# Side-chain swaps in a minibinder for an archaeal protein

The target is a polymerase nucleotidyl transferase domain-containing protein from Archaea.

Target sequence: MKERIKRLFFNSTLRRWHFGTLLQELKISRERLNHFLKELQNEQFVHRIKPEGKMPYYIANRETAKFRVEKRLYGLKLLEKLFEHLNSCEGITTAILFGSFARGDWSKSSDIDLFIYGDDSQVQKGIFEAQLGREIQLFTYSDPREMKKQLDPAVIPNIAKGFHITESIEPFEVRVHV

Starting binder: MLARFEAALELPLGSEEMISQLKSLREEFREERRAARESGEDDDDDEEVKQMRLSLESAFGFYQWWRDN

This is the structural model for those sequences.
Amino acid sequence: MKERIKRLFFNSTLRRWHFGTLLQELKISRERLNHFLKELQNEQFVHRIKPEGKMPYYIANRETAKFRVEKRLYGLKLLEKLFEHLNSCEGITTAILFGSFARGDWSKSSDIDLFIYGDDSQVQKGIFEAQLGREIQLFTYSDPREMKKQLDPAVIPNIAKGFHITESIEPFEVRVHV
Amino acid sequence: MLARFEAALELPLGSEEMISQLKSLREEFREERRAARESGEDDDDDEEVKQMRLSLESAFGFYQWWRDN
């Protein structure tokens, strides 16, 4: 249950959640919701704000390292079956998740950005888009010359810092000792 | 290690300085892994270590390749 509440905050980190709205979304008792919100507040996961003359609300403590790490791990877990699928695609040599999901600053509407080296014809894009409720953006290259023409070198740091789905890093592998 | 890696990636793209810093980080990481393996404290299943290795190799490999072509 506490993890279900955390997911609401992960998916909407700037949203101001009133108690009644949380109650309606979670469909649990008032006592249980109050208990978990107090725990999350004590853990500094959320802040409770009571504006003068207004109903109190809860907001994610989104700038803490703990919140950002937990949110990133939750996002990667959402994509676990997609990663398994990509590793099963025989045409793919290298797959790297980059962008907001790799950084952990994804939102409810964020796309899934994938770098692919190889052939993406076996990727079940539409099925995973439906299951995840998100668009998947494939940045696929099969030829280093074409990649050099099309890929802005300023983007490579984002891909290199991404979540590496495959163990291969072709075409980036260095074979010459310097 | 992570902070130094991110700083290296902010250097002029494909510059000799950037590639030199990435090479140094790559060698330092490899030495740390060798030492950990010799002490018996290396965890080959550690996802964070695997991801750091792959990130360092990818960045160094790409910019070396980009410079040479």

Every structure and every effect on binding described here is computed rather than measured.

## Candidate 1: G61->Y

The G61->Y variant is predicted to associate with the target less readily than the starting design, which remains the current lead. In binder helix 3, G61 only grazes target F172 and V174. Tyrosine reaches target E173, but the binder's F60 loses target V174, suggesting that the added bulk disturbs neighbouring packing.

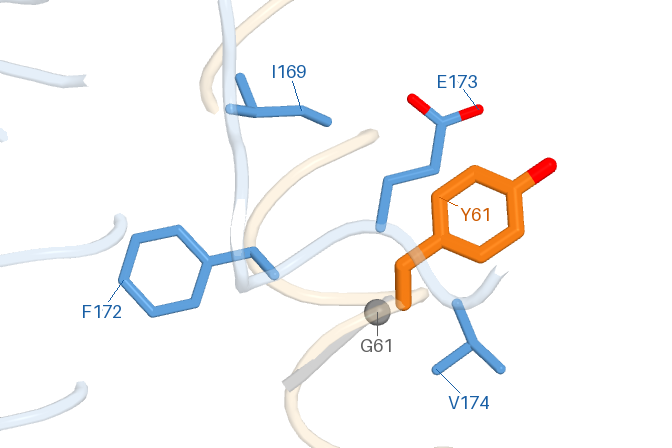
G61->Y near target F172, E173 and V174, with the old residue gray, the new one orange and target residues blue. Each close-up shows one of several predicted models, with close polar atoms joined by dashes; the text counts only contacts that most of the models share.

## Candidate 2: L54->N

Grafting L54->N onto the current lead loosens its predicted grip. L54, in helix 3, lies against target H164 and I169, while asparagine keeps only H164. Although binder S58 picks up I169, that probably cannot replace leucine's hydrophobic contact.

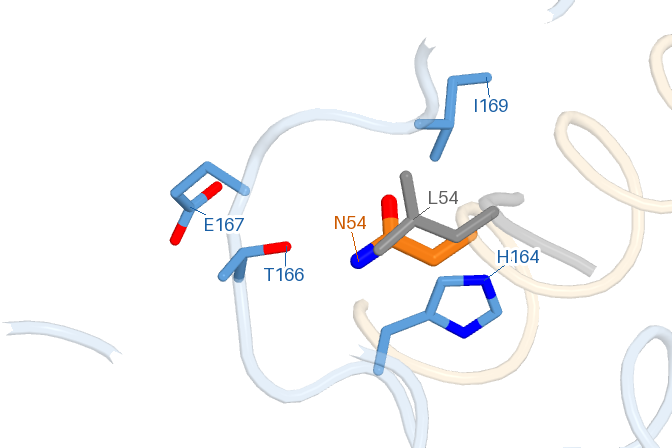
L54->N beside target H164, E167 and I169.

## Candidate 3: F62->L

Following F62->L, the modelled complex is about equally stable, so the swap is not kept. Leucine meets target I156 and F172 just as phenylalanine does, with some contacts shifting elsewhere. This helix 3 site apparently needs no aromatic ring.

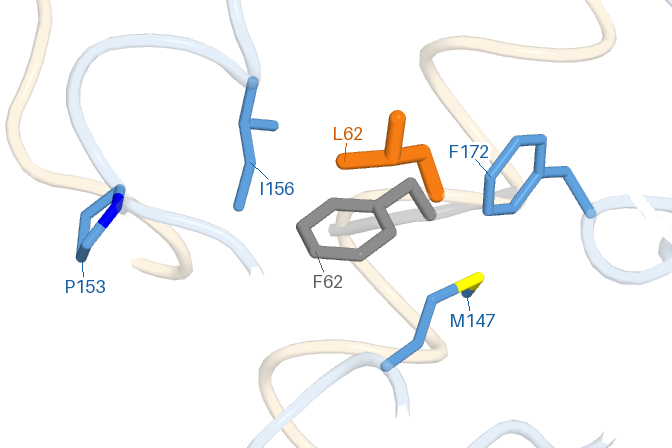
F62->L among target M147, P153, I156 and F172.

## Candidate 4: G61->P and N69->Y

Together, G61->P and N69->Y are expected to make the binder stick less tightly. Proline rests on target F172 and E173, but the binder's last residue loses its backbone hydrogen bond to target K148. Binder S55 and S58 also lose hydrogen bonds, and F60 leaves target V174. Proline may distort helix 3, though neither swap is tested alone.

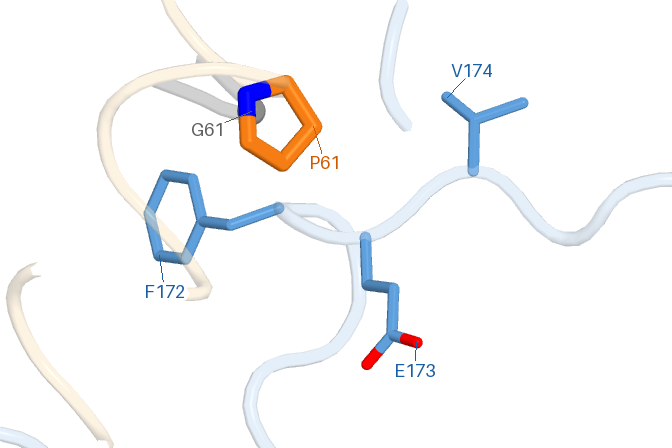
G61->P beside target F172, E173 and V174.

## Candidate 5: L54->S

As a variant of the current lead, L54->S is a weaker predicted binder. Like asparagine, serine keeps target H164 and gives up I169. Binder F5 also loses target K161, and binder K50 its salt bridge to target E167. Both polar replacements point to a need for hydrophobic reach here.

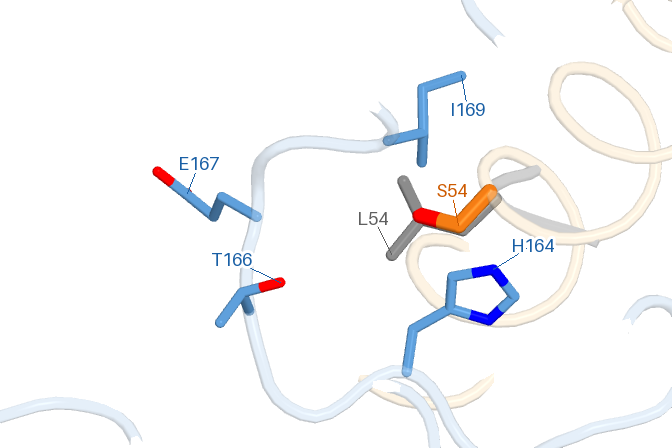
L54->S near target H164, E167 and I169.

## Candidate 6: L9->R

With the current lead as the baseline, L9->R sharply lowers predicted affinity. L9, in helix 1, sits against target P157 and K161. The variant cannot be placed reliably, so its contacts are unknown, but a long, positive side chain beside a lysine is plausibly unfavourable.

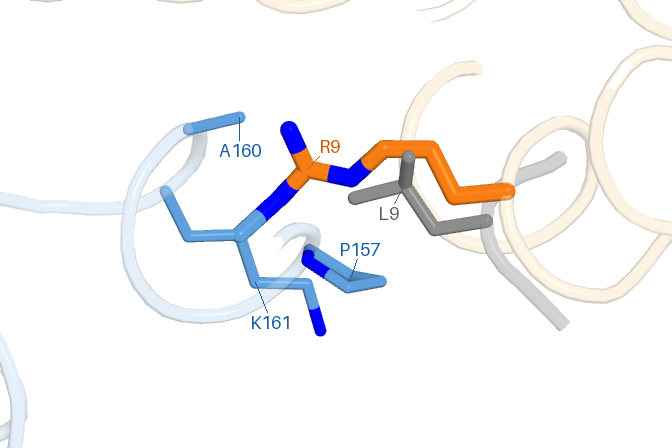
L9->R with target P157, A160 and K161.

## Candidate 7: R30->Y and F62->M

The variant carrying R30->Y and F62->M is predicted to associate more readily, and it becomes the current lead. M62 retains target I156 and F172 and adds I159 and A160, perhaps because a flexible chain fits where a ring or branch cannot. Binder L9, L13 and W65 also gain contacts. Position 30, in helix 2, has no lasting target contact before or after, so methionine is the likelier contributor, although no candidate isolates it.

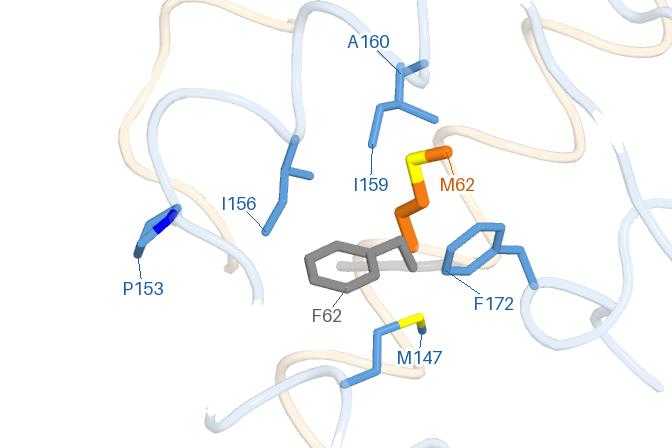
F62->M among target I156, I159, A160 and F172.

## Candidate 8: A59->Y and N69->Q

Adding A59->Y and N69->Q to the current lead loosens its modelled grip. In helix 3, A59 only brushes target A160, whereas tyrosine covers I156, P157 and A160. However, binder L9 and L13 change partners, and F60 loses target V174. Glutamine keeps target K148 but drops P144. Tyrosine may crowd its neighbours, though either swap could be responsible.

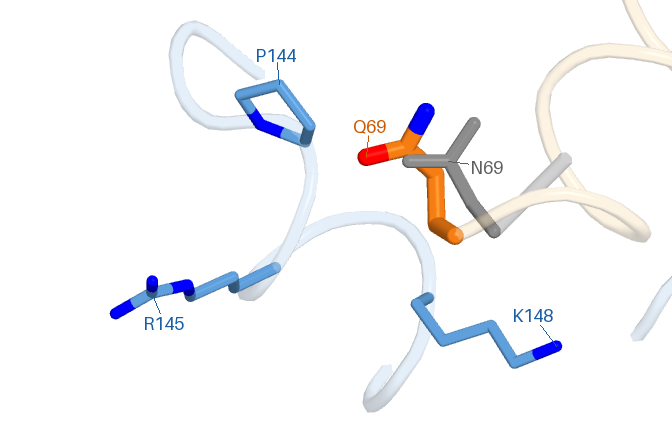
N69->Q beside target P144, R145 and K148.

## Candidate 9: S58->F

Following S58->F, the complex is predicted to be more stable, and the swap joins the current lead. Serine, in helix 3, offers a hydrogen bond to target H164. Phenylalanine instead nestles among target I96, F115, I159, H164, I169 and F172. Filling this largely hydrophobic pocket apparently outweighs losing that bond, along with binder M62's contacts to target I159 and A160.

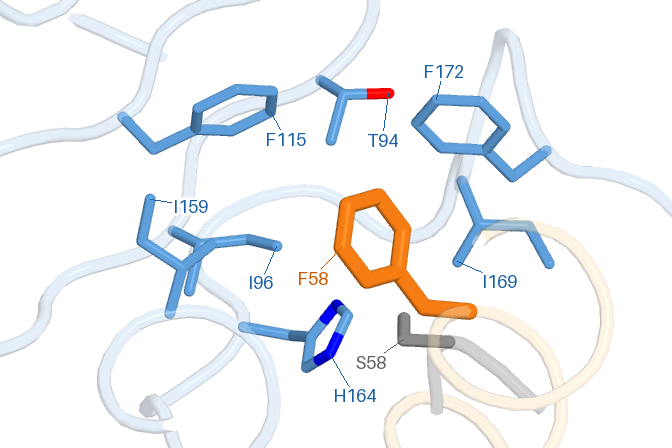
S58->F among target I96, F115, I159, H164, I169 and F172.

## Candidate 10: F58->Y and M62->D

Put simply, F58->Y with M62->D is expected to make the binder stick far less tightly. No trustworthy bound arrangement emerges. Aspartate would bring charge to where methionine meets target I156 and F172, and tyrosine a hydroxyl into the pocket. Both are probably costly to strip of water.

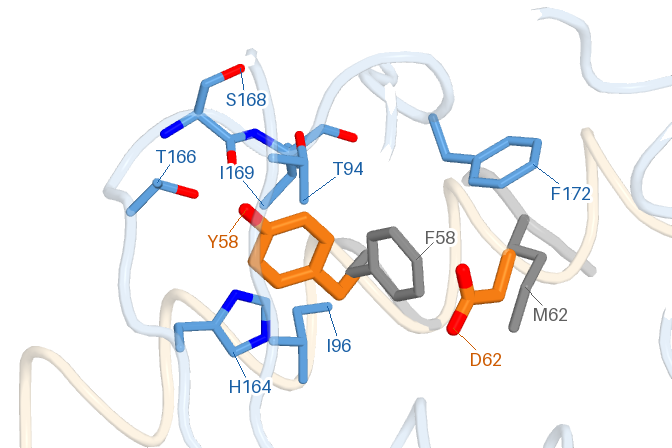
F58->Y and M62->D laid onto the earlier design's pose, with target I96, H164, I169 and F172.

## Candidate 11: W65->V

The W65->V variant is computed to bind about as well as the current lead, which stays. Near the end of helix 3, valine keeps tryptophan's contacts with target P144 and F172 but loses R145 and K148. Binder M62 gains target F115 and M147, which may compensate.

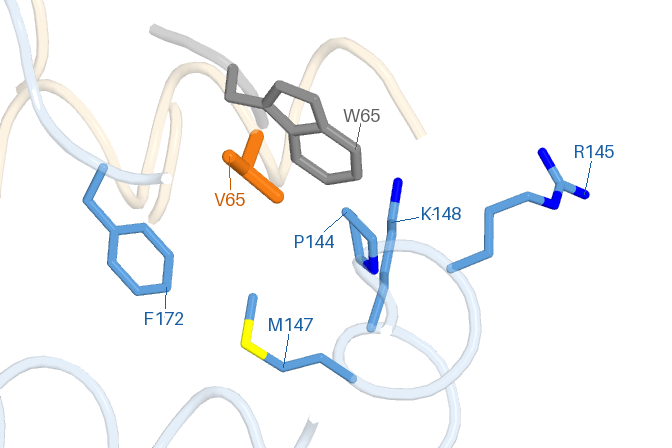
W65->V near target P144, R145, K148 and F172.

## Candidate 12: F58->Y

Against the current lead, F58->Y alone lowers predicted affinity. Tyrosine keeps much of the pocket but loses target F115 and I159, while binder L54 loses target I169. The hydroxyl probably prevents the ring from seating as well. The milder setback suggests that M62->D adds to the damage in candidate 10.

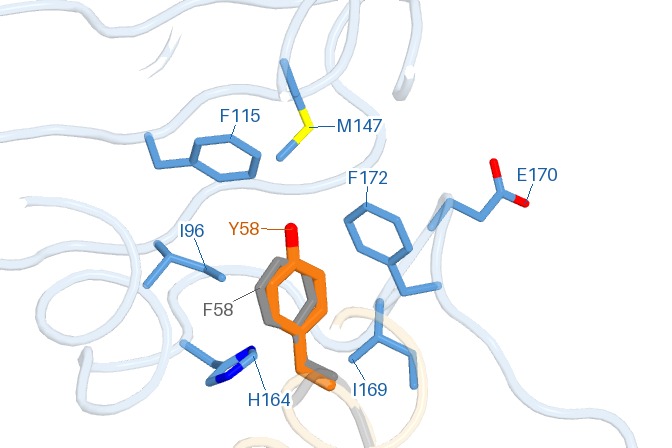
F58->Y among target I96, F115, H164, I169 and F172.

## Candidate 13: R26->K

The R26->K variant is predicted to associate about as readily as the current lead and is not carried forward. From helix 2, arginine only skims target V174 and V176, and lysine makes no consistent contact. Keeping the same charge at a peripheral site presumably changes little.

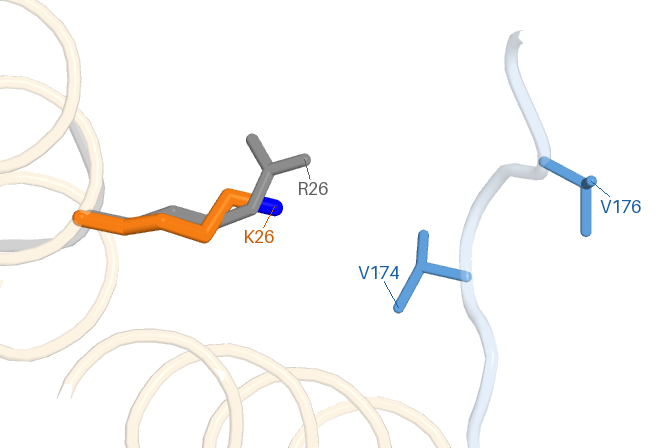
R26->K with target V174 and V176.

## Candidate 14: L9->M and L13->S

Grafting L9->M and L13->S onto the current lead leaves its predicted grip essentially unchanged, so neither is kept. Methionine holds target K161 but releases A160. Loop residue L13 lies against target P153 and I156, whereas serine merely brushes P153 and P157. Some of this flanking packing seems dispensable.

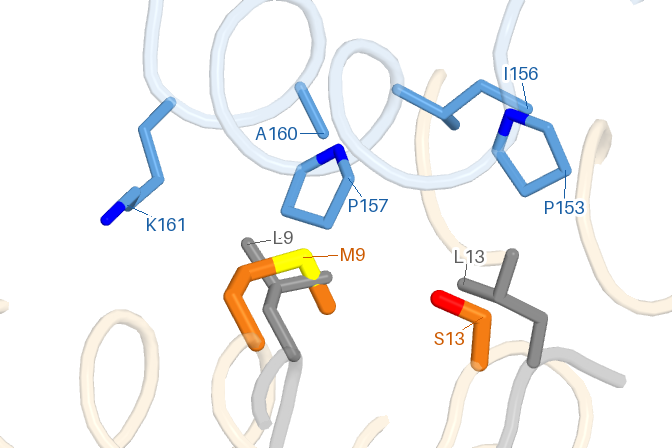
L9->M and L13->S near target P153, I156, A160 and K161.

## Candidate 15: F58->E and N69->L

Following F58->E and N69->L, the modelled complex is far less stable. Glutamate hydrogen-bonds to target H164 but abandons I96, F115 and I159, and binder F5 loses its contacts. Leucine preserves the backbone bond to target K148 and adds P144 and R145. Charge in the hydrophobic pocket is the likelier cause, though the swaps are not separated.

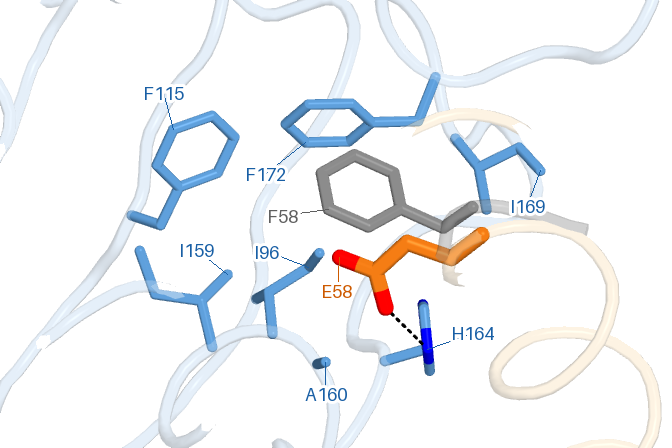
F58->E among target I96, F115, I159 and H164.

## Candidate 16: L54->M and S55->T

With L54->M and S55->T, the binder is expected to stick much as before, and the current lead stands. Methionine matches leucine's contacts with target H164, E167 and I169, consistent with a preference for hydrophobic reach. Threonine, like serine, only skirts target A160, G162 and H164.

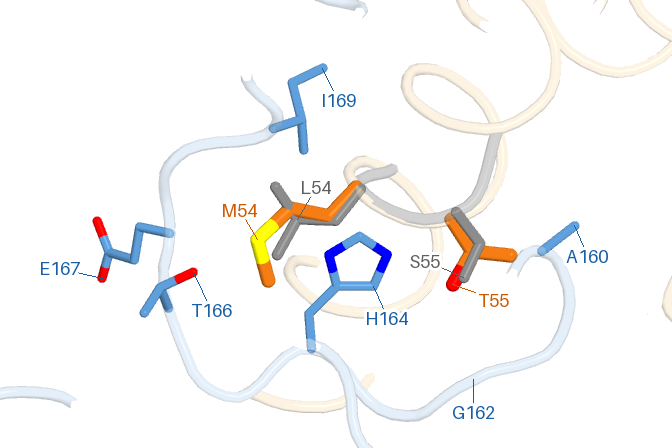
L54->M and S55->T near target A160, H164, E167 and I169.

## The final design: R30->Y, S58->F and F62->M

The best design overall is candidate 9, which is predicted to bind far better than the start and has a confidently modelled interface.

Final binder: MLARFEAALELPLGSEEMISQLKSLREEFYEERRAARESGEDDDDDEEVKQMRLSLEFAFGMYQWWRDN

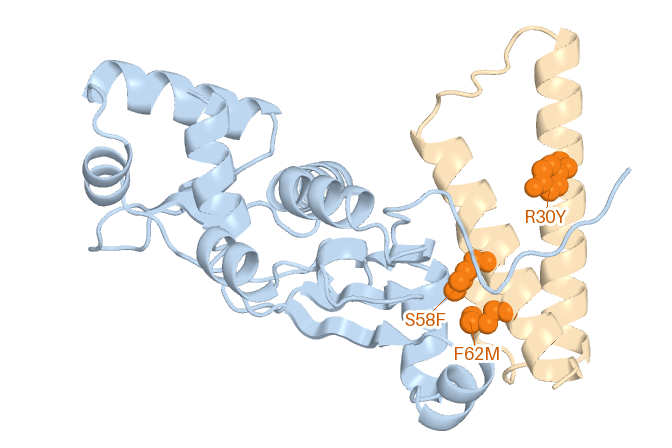
The final complex, with the target pale blue, the binder pale orange and the side chains from R30->Y, S58->F and F62->M as orange spheres.

## What this target wants from a binder

The predictions favor a hydrophobic face on binder helix 3. Its centre is phenylalanine at 58, filling the pocket around target I96, F115 and I159. Beside it, they favor leucine or methionine at 54 to reach target I169, and a nonpolar residue at 62, probably best methionine, against target I156 and F172.

Around this core, binder K50 pairs with target E167, Q51 hydrogen-bonds to the backbone of target H164, and the backbones of binder W66 and N69 bond to target K148, though no swap isolates these bonds. Binder positions 13, 26, 55 and 65 tolerate the replacements tried, and 9 accepts methionine.

The predictions disfavor small polar residues at binder position 54, arginine at 9, and tyrosine at 58 or 61. Paired swaps also warn, less directly, against negative charge at 58 or 62, proline at 61 and bulk at 59.